Designing an antibody Fv against Entamoeba peptidyl-tRNA hydrolase

The site on Entamoeba peptidyl-tRNA hydrolase mixes helical valines and leucines with charged and polar side chains. The chemical problem is to cover the greasy surface without cutting polar groups off from water and leaving them unpaired. All structures and binding outcomes here are computed predictions, not laboratory measurements.

Target: MEYKMVLCVRNDIPMSIGKKCSQCAHAAIGCFQKAMEISPECIIEWENQGAKKVVVKIEDVKEFEVMKQTYEELGILYYEVVDAGRTEINPGTITVLGVGPGPTVLIDVVTGDKHLL

Starting design: VH: DVQLQESGPSLVKPSQTLSLTCSVTGDPNKIYVLSWIRKFPGNRLEYMGYVEYRGSTYYNPSLKSRISITRDTSKNQYYLDLNSVTTEDTATYYCANIILTYWGQGTLVTVSA VL: DIVLTQSPATLSVTPGNSVSLSCRASQSVDNLLHWYQQKSHESPRLLIKFASELLSGIPSRFSGSGSGTDFTLSINSVETEDFGMYFCQQLNSRPFTFGGGTKLEIK

Modelled complex:
Amino acid sequence: MEYKMVLCVRNDIPMSIGKKCSQCAHAAIGCFQKAMEISPECIIEWENQGAKKVVVKIEDVKEFEVMKQTYEELGILYYEVVDAGRTEINPGTITVLGVGPGPTVLIDVVTGDKHLL
Amino acid sequence: DVQLQESGPSLVKPSQTLSLTCSVTGDPNKIYVLSWIRKFPGNRLEYMGYVEYRGSTYYNPSLKSRISITRDTSKNQYYLDLNSVTTEDTATYYCANIILTYWGQGTLVTVSA
Amino acid sequence: DIVLTQSPATLSVTPGNSVSLSCRASQSVDNLLHWYQQKSHESPRLLIKFASELLSGIPSRFSGSGSGTDFTLSINSVETEDFGMYFCQQLNSRPFTFGGGTKLEIK
């Protein structure tokens, strides 16, 4: 069974390329730490397959809410990255939703690969 | 909570297009991916396909040349079109979310000359 | 496509007795298997997700077990409201196929 992690980046708010990268790094670390606690066998398999990560763009914050609910029902772990407000972005803004790692077939239902960043 | 309701004709002639609407009321934010499923006479269920929030679709290969699933975000409606129907397409049609916890009540479509 | 074979096709039971319904997959689906109940004139109802996770609001007399290719839905002490059709569905591969169903009926 193929596993991957998907990093869903807000593209509807101003973020520099460097900011997007650092926010994705936070998301990947958060997903990893959460999965190590809850699903360590999933981490082992994902890493053995090459730790695949895909970055996609999100154009509407409403998508994060629907994704989180759907992934909870599917049993797919996720991690929200919240900006501390060090830029002109409002404090508490969700910038990236990290998803997985988990079965590609379930993750793809919600994120799909058509929306690469 | 979210509620799903199918609507459309109950009778379609062979070779025509079957067109159904799924209306979402309550909390439409609970639907990111909308599935269509049908139940044939004799209790066989078939997963037909889905459309996700951005409009990407998946279609069961058995239906791929005939099926179209679309959505209208302004109306919170989803649509199923099945072209070139035969009597073998007679079934009860359901819309549902991705993990099938929310189902519409179903609508029987009979394909008959 | 992954084929799910449910057995028996019909199961007659006296209320109060316990039953087990079988679902066998043509290839491994890991734990990505759901169980549904459908009563006459109703839409299907999700009972168990991921082989063994009982949904909120479903009576504890229902339980699921299995992984890979062989799955079982168990009902302890069947009640009259439990009669109807039961379907399994796999989510390992698209299309997300269903089993042919088991009818649970009063003996």

Numbering is sequential along each chain, not by an antibody scheme. Binder residues carry VH or VL, and those without a prefix belong to the target.

1. VH I99H replaces a CDR-H3 isoleucine that rests against Glu73 and Leu74. Under this swap, predicted affinity goes down sharply, and the starting design stays. The complex cannot be modelled with confidence, so new contacts are unknown. A polar ring may be a poor substitute for an aliphatic chain beside Leu74.

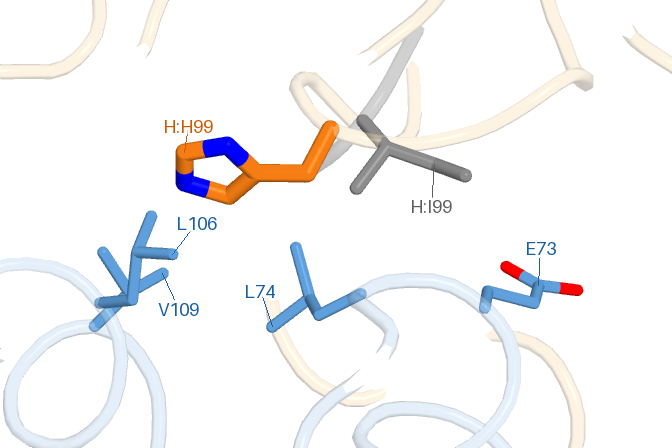
VH I99H with Glu73, Leu74, Leu106 and Val109, the old side chain in gray, the new in orange and target residues in blue. These views use one predicted model apiece and draw its polar contacts as dashes; only those that persist from model to model count as bonds in the text.

2. VH Y32T shrinks a CDR-H1 tyrosine touching Glu63, Val66, Met67 and Val110. If it is made, binding is likely to be better, and the swap is kept. The threonine holds on to Val66 and hydrogen-bonds to Thr70. VH Lys30 leaves Gln69, but VH Asn29 gains a backbone hydrogen bond there, while VH Tyr53 bonds to Glu63 and meets Val66. The smaller residue may let both loops settle against the helix.

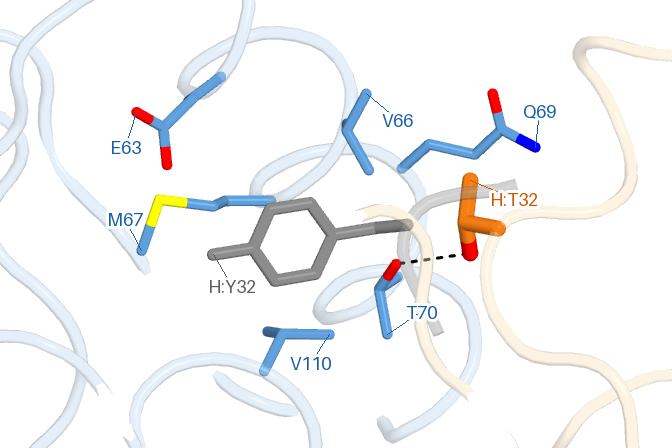
VH Y32T with Glu63, Val66, Met67, Gln69, Thr70 and Val110.

3. VH Y53R replaces the CDR-H2 tyrosine that now bonds to Glu63 and lies against Val66. The predicted outcome is a large loss of binding, so tyrosine stays. Arginine only grazes Val66 and Gln69, and VL Arg94 and VL Phe96 both lose Val105. No salt bridge to Glu63 appears, suggesting that the ring's fit matters more here than an opposite charge.

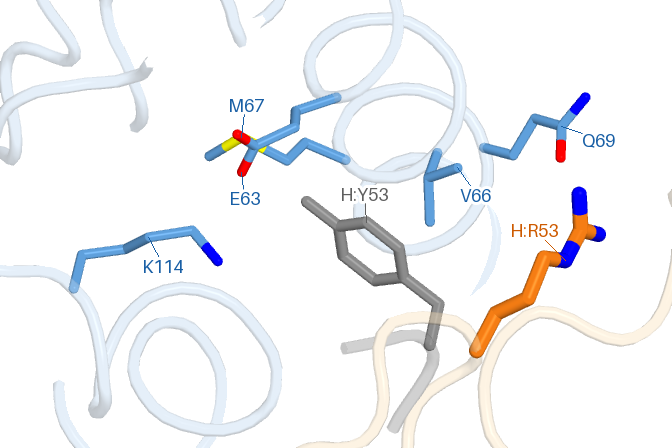
VH Y53R with Glu63, Val66, Met67, Gln69 and Lys114.

4. VH Y50F + VL L32I alters a CDR-H2 tyrosine on Val109 and a CDR-L1 leucine on Met1, Pro103 and Leu106. Computationally, this candidate binds much less favorably than the best design so far and is dropped. Phenylalanine still meets Val109, but both VL Ile32 and VL Leu91 lack contact with Leu106. Uncovering that leucine may be costly, though the missing hydroxyl could also contribute.

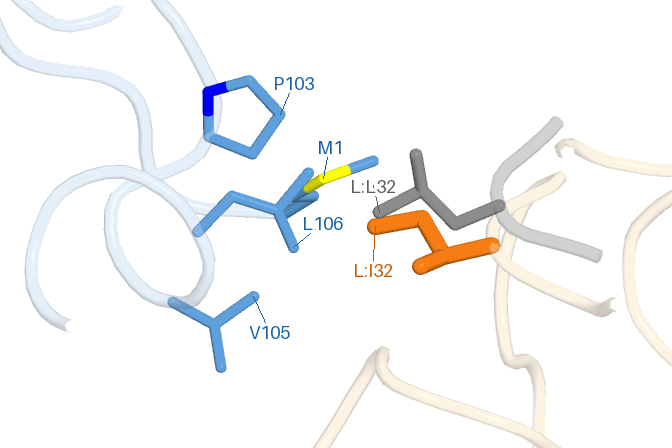
VL L32I with Met1, Pro103, Val105 and Leu106.

5. VH Y50V removes the whole ring from the same tyrosine on Val109. The variant's predicted affinity decreases steeply, and it is set aside. No reliable binding arrangement emerges. Valine is hydrophobic but perhaps too short to fill the space the ring occupies.

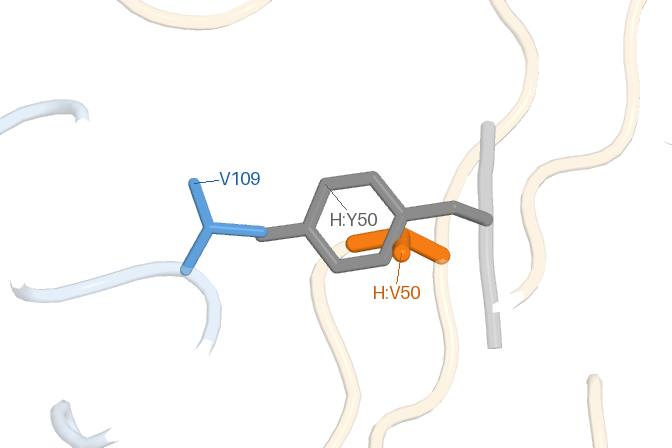
VH Y50V with Val109.

6. VL N92A trims a CDR-L3 asparagine that touches Met1. With this variant, interaction with the target is expected to be favored, and it becomes the best design so far. Alanine touches Met1 too, so the contacts do not explain the gain. A methyl group may simply be cheaper to bury against methionine than an amide.

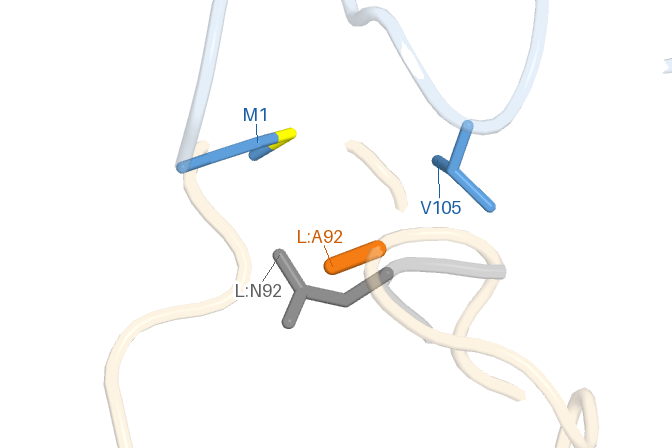
VL N92A with Met1 and Val105.

7. VH R54Y replaces a CDR-H2 arginine that forms a salt bridge with Glu63 but sits near the like-charged Lys114. Under this swap, predicted affinity holds steady, and arginine is retained. The new ring lies against Glu63 and Val66, while VH Tyr53 loses Glu63 and Val110. Added packing and relief from repulsion may roughly offset the lost interactions.

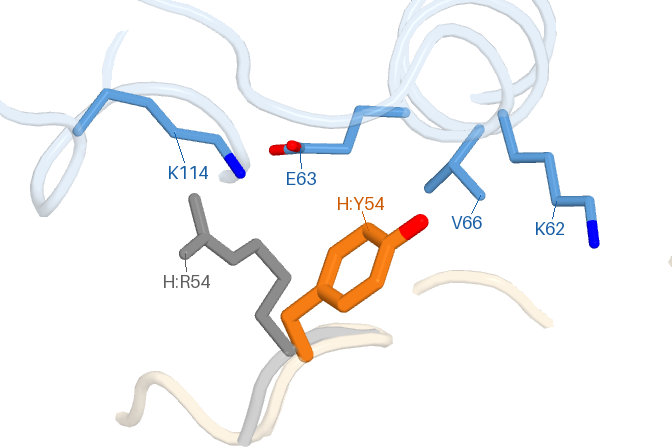
VH R54Y with Lys62, Glu63, Val66 and Lys114.

8. VH V33T exchanges a methyl for a hydroxyl on a CDR-H1 valine touching Val109. If it is made, binding is likely to be poorer, so valine stays. Threonine still reaches Val109, but VH Tyr53 loses a hydrogen bond to Lys114 and VL Phe50 loses Gly75. With shape nearly conserved, polarity against a hydrophobic neighbor is the probable cost.

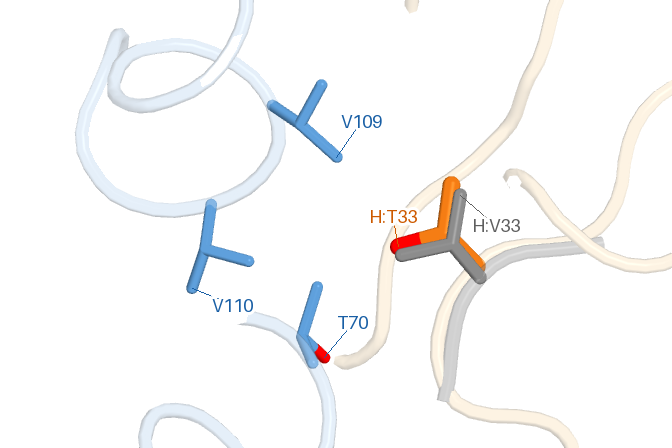
VH V33T with Thr70, Val109 and Val110.

9. VH I31N + VH T32Y changes an isoleucine that grazes Gln69 and the threonine that touches Val66 and Gln69 and bonds to Thr70. The modelled outcome is a loss of binding, and neither swap is kept. Asparagine reaches Val66, but the restored tyrosine finds no stable contact, and VH Asn29 and VH Lys30 lose their backbone hydrogen bonds to Gln69. This fits the preference for threonine seen in candidate 2, although the asparagine may share the blame.

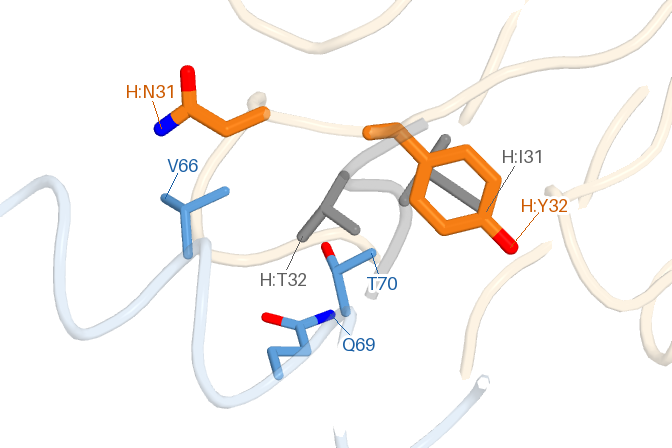
VH I31N + VH T32Y with Val66, Gln69 and Thr70.

10. VH S56N enlarges a CDR-H2 serine that touches and hydrogen-bonds to Asp113. Computationally, the candidate binds comparably to the best design so far, and serine remains. Asparagine makes the same contacts, suggesting that either small donor can serve this carboxylate.

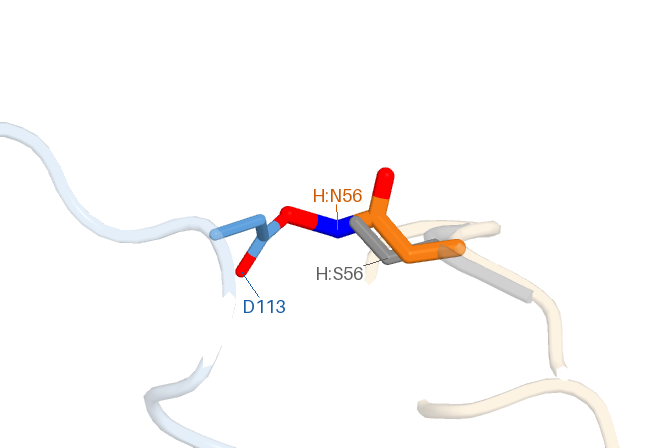
VH S56N with Asp113.

11. VH I98A + VL S93K shortens a CDR-H3 isoleucine spanning Leu74 and Val109 and lengthens a CDR-L3 serine that skims Val105. The variant's predicted affinity decreases greatly, and it is dropped. Alanine only brushes Glu73 and Leu74, while lysine stays as peripheral as serine. Hydrogen bonds from VH Lys30 to Gln69 and VH Tyr53 to Lys114 vanish, as does a close approach of VH Glu52 to Asp113. Lost hydrophobic packing seems the likeliest cause, though the swaps are not separated.

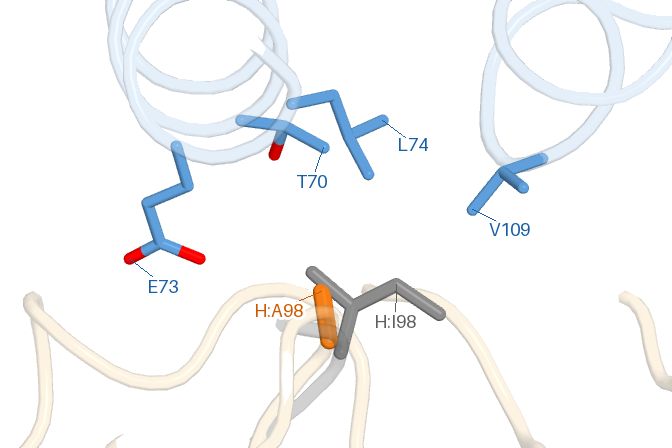
VH I98A with Thr70, Glu73, Leu74 and Val109.

12. VH I99Y puts a large ring in place of the isoleucine, which at this stage touches Glu73. Interaction is expected to be strongly disfavored, so isoleucine stays. Tyrosine meets Glu73 and Leu74, and VH Arg54 gains a hydrogen bond to the Val110 backbone, while VH Tyr53 loses its bond to Lys114. These contacts do not account for so large a drop. Together with the histidine result, it suggests that rings fit this position badly.

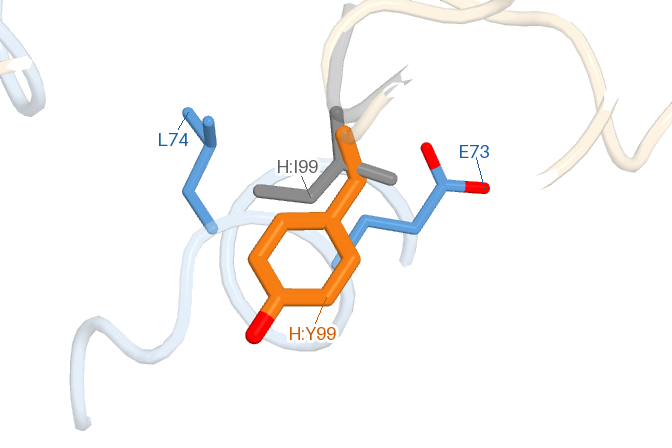
VH I99Y with Glu73 and Leu74.

13. VH N29S + VL S93Q changes the asparagine with a backbone hydrogen bond to Gln69 and the serine at the edge of Val105. Under this pair, predicted affinity holds steady, and neither is carried forward. The bond persists and glutamine only skims Val105, consistent with neither side chain contributing much.

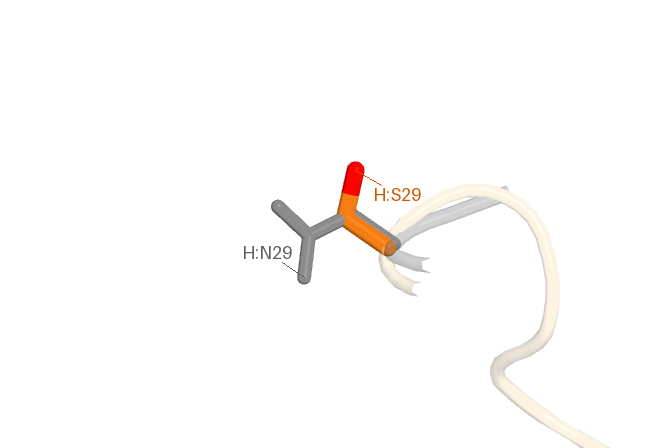
VH N29S, with no target residue near enough to be drawn.

14. VL S93W places tryptophan at that same serine beside Val105. If it is made, binding is likely to be comparable, and serine is retained. The indole reaches Met1, but an extra contact at the rim apparently adds little.

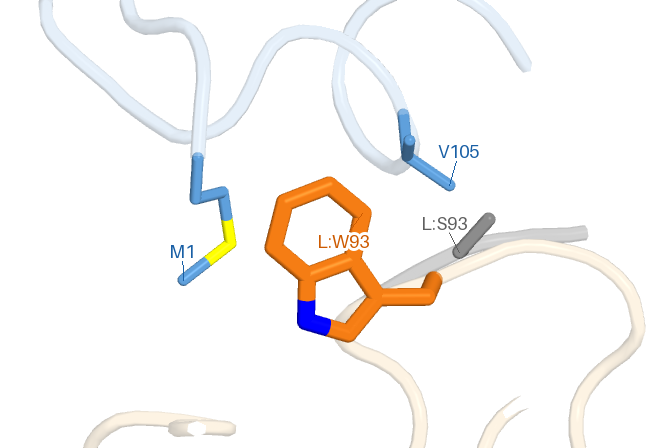
VL S93W with Met1 and Val105.

15. VH N29L + VH I98W replaces the asparagine bonded to Gln69 and the isoleucine on Leu74 and Val109. The predicted outcome is a large loss of binding, and the pair is discarded. The binder's placement is too uncertain to assign contacts. Tryptophan may overfill the space between the two target residues, though an effect of the leucine cannot be excluded.

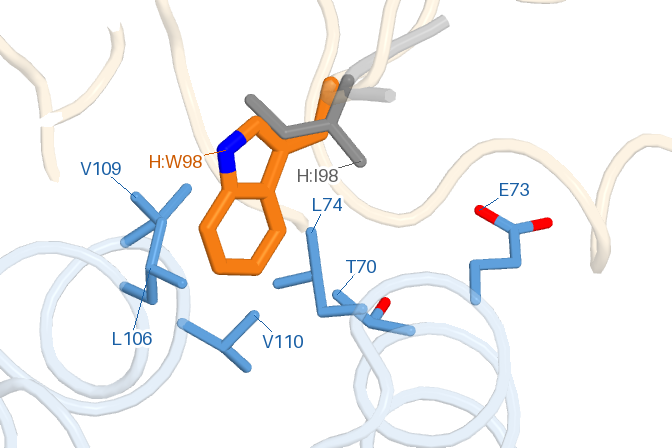
VH I98W with Thr70, Glu73, Leu74, Leu106, Val109 and Val110.

16. VL F50L replaces a CDR-L2 phenylalanine lying over Leu74 and Gly75. Computationally, the candidate binds less favorably than the best design so far and is not kept. Leucine makes no lasting contact with the target, so hydrophobicity without the ring's reach seems insufficient.

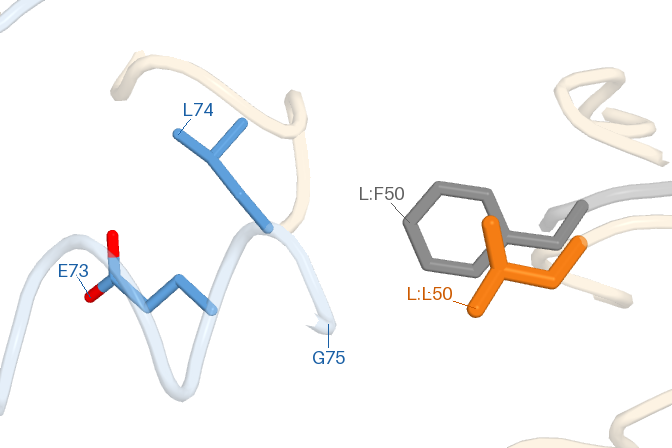
VL F50L with Glu73, Leu74 and Gly75.

17. VH E52N + VL F50W neutralizes a CDR-H2 glutamate close to Asp113 and enlarges the phenylalanine over Leu74 and Gly75. The variant's predicted affinity increases, and both swaps are kept. Asparagine hydrogen-bonds to the Val109 backbone, and tryptophan spans Leu74 and Leu106. VL Leu91 gives up Leu106, and VH Lys30 and VH Thr32 lose Gln69. Less repulsion, the new bond and broader aromatic cover could all help, but neither swap can be credited alone.

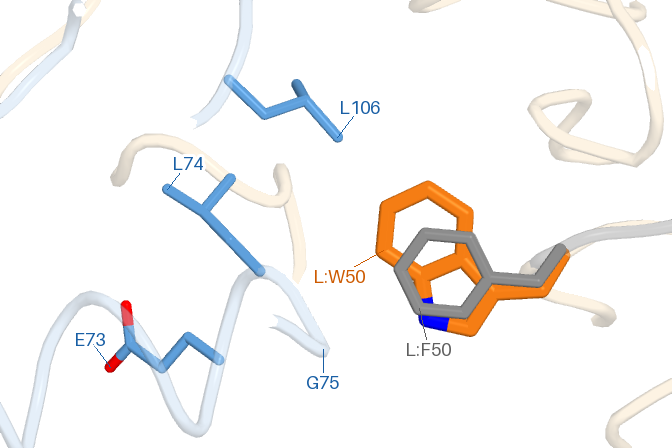
VL F50W with Glu73, Leu74, Gly75 and Leu106.

The best design overall carries VH Y32T + VH E52N + VL F50W + VL N92A. Its interface is modelled with confidence, and it is predicted to bind far better than the starting design.

Final design: VH: DVQLQESGPSLVKPSQTLSLTCSVTGDPNKITVLSWIRKFPGNRLEYMGYVNYRGSTYYNPSLKSRISITRDTSKNQYYLDLNSVTTEDTATYYCANIILTYWGQGTLVTVSA VL: DIVLTQSPATLSVTPGNSVSLSCRASQSVDNLLHWYQQKSHESPRLLIKWASELLSGIPSRFSGSGSGTDFTLSINSVETEDFGMYFCQQLASRPFTFGGGTKLEIK

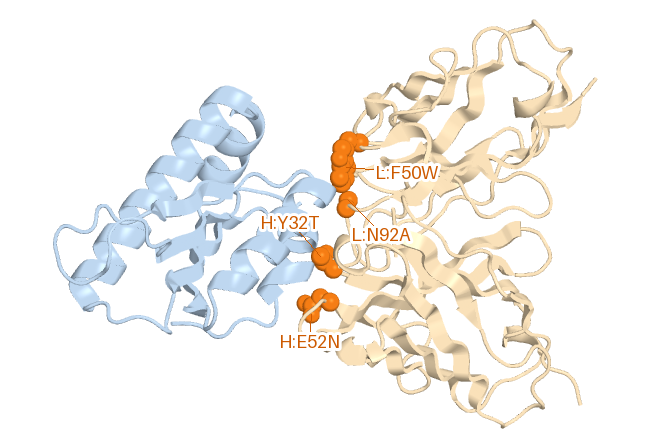
The whole final complex, with the target in pale blue, the binder in pale orange and side chains that differ from the start as orange spheres.

The predictions favor closely fitted hydrophobic cover over Leu74, Leu106 and Val109. This comes from the branched aliphatic chains of VH Val33, VH Ile98, VH Ile99 and VL Leu32, and the aromatic rings of VH Tyr50 and VL Trp50. Beside Met1, the small nonpolar VL Ala92 is preferred to an amide.

Around that patch, they favor matched polar partners: VH Thr32 for Thr70, VH Tyr53 for Glu63 and Lys114, and possibly the neutral VH Asn52 in place of an acid near Asp113. VH positions 29, 54 and 56 and VL position 93 each tolerate an alternative without predicted gain. The changes to avoid are rings at VH 99, a hydroxyl at VH 33, arginine at VH 53, smaller aliphatic residues at position 50 of either chain, and probably bulk at VH 32 or any large change of size at VH 98.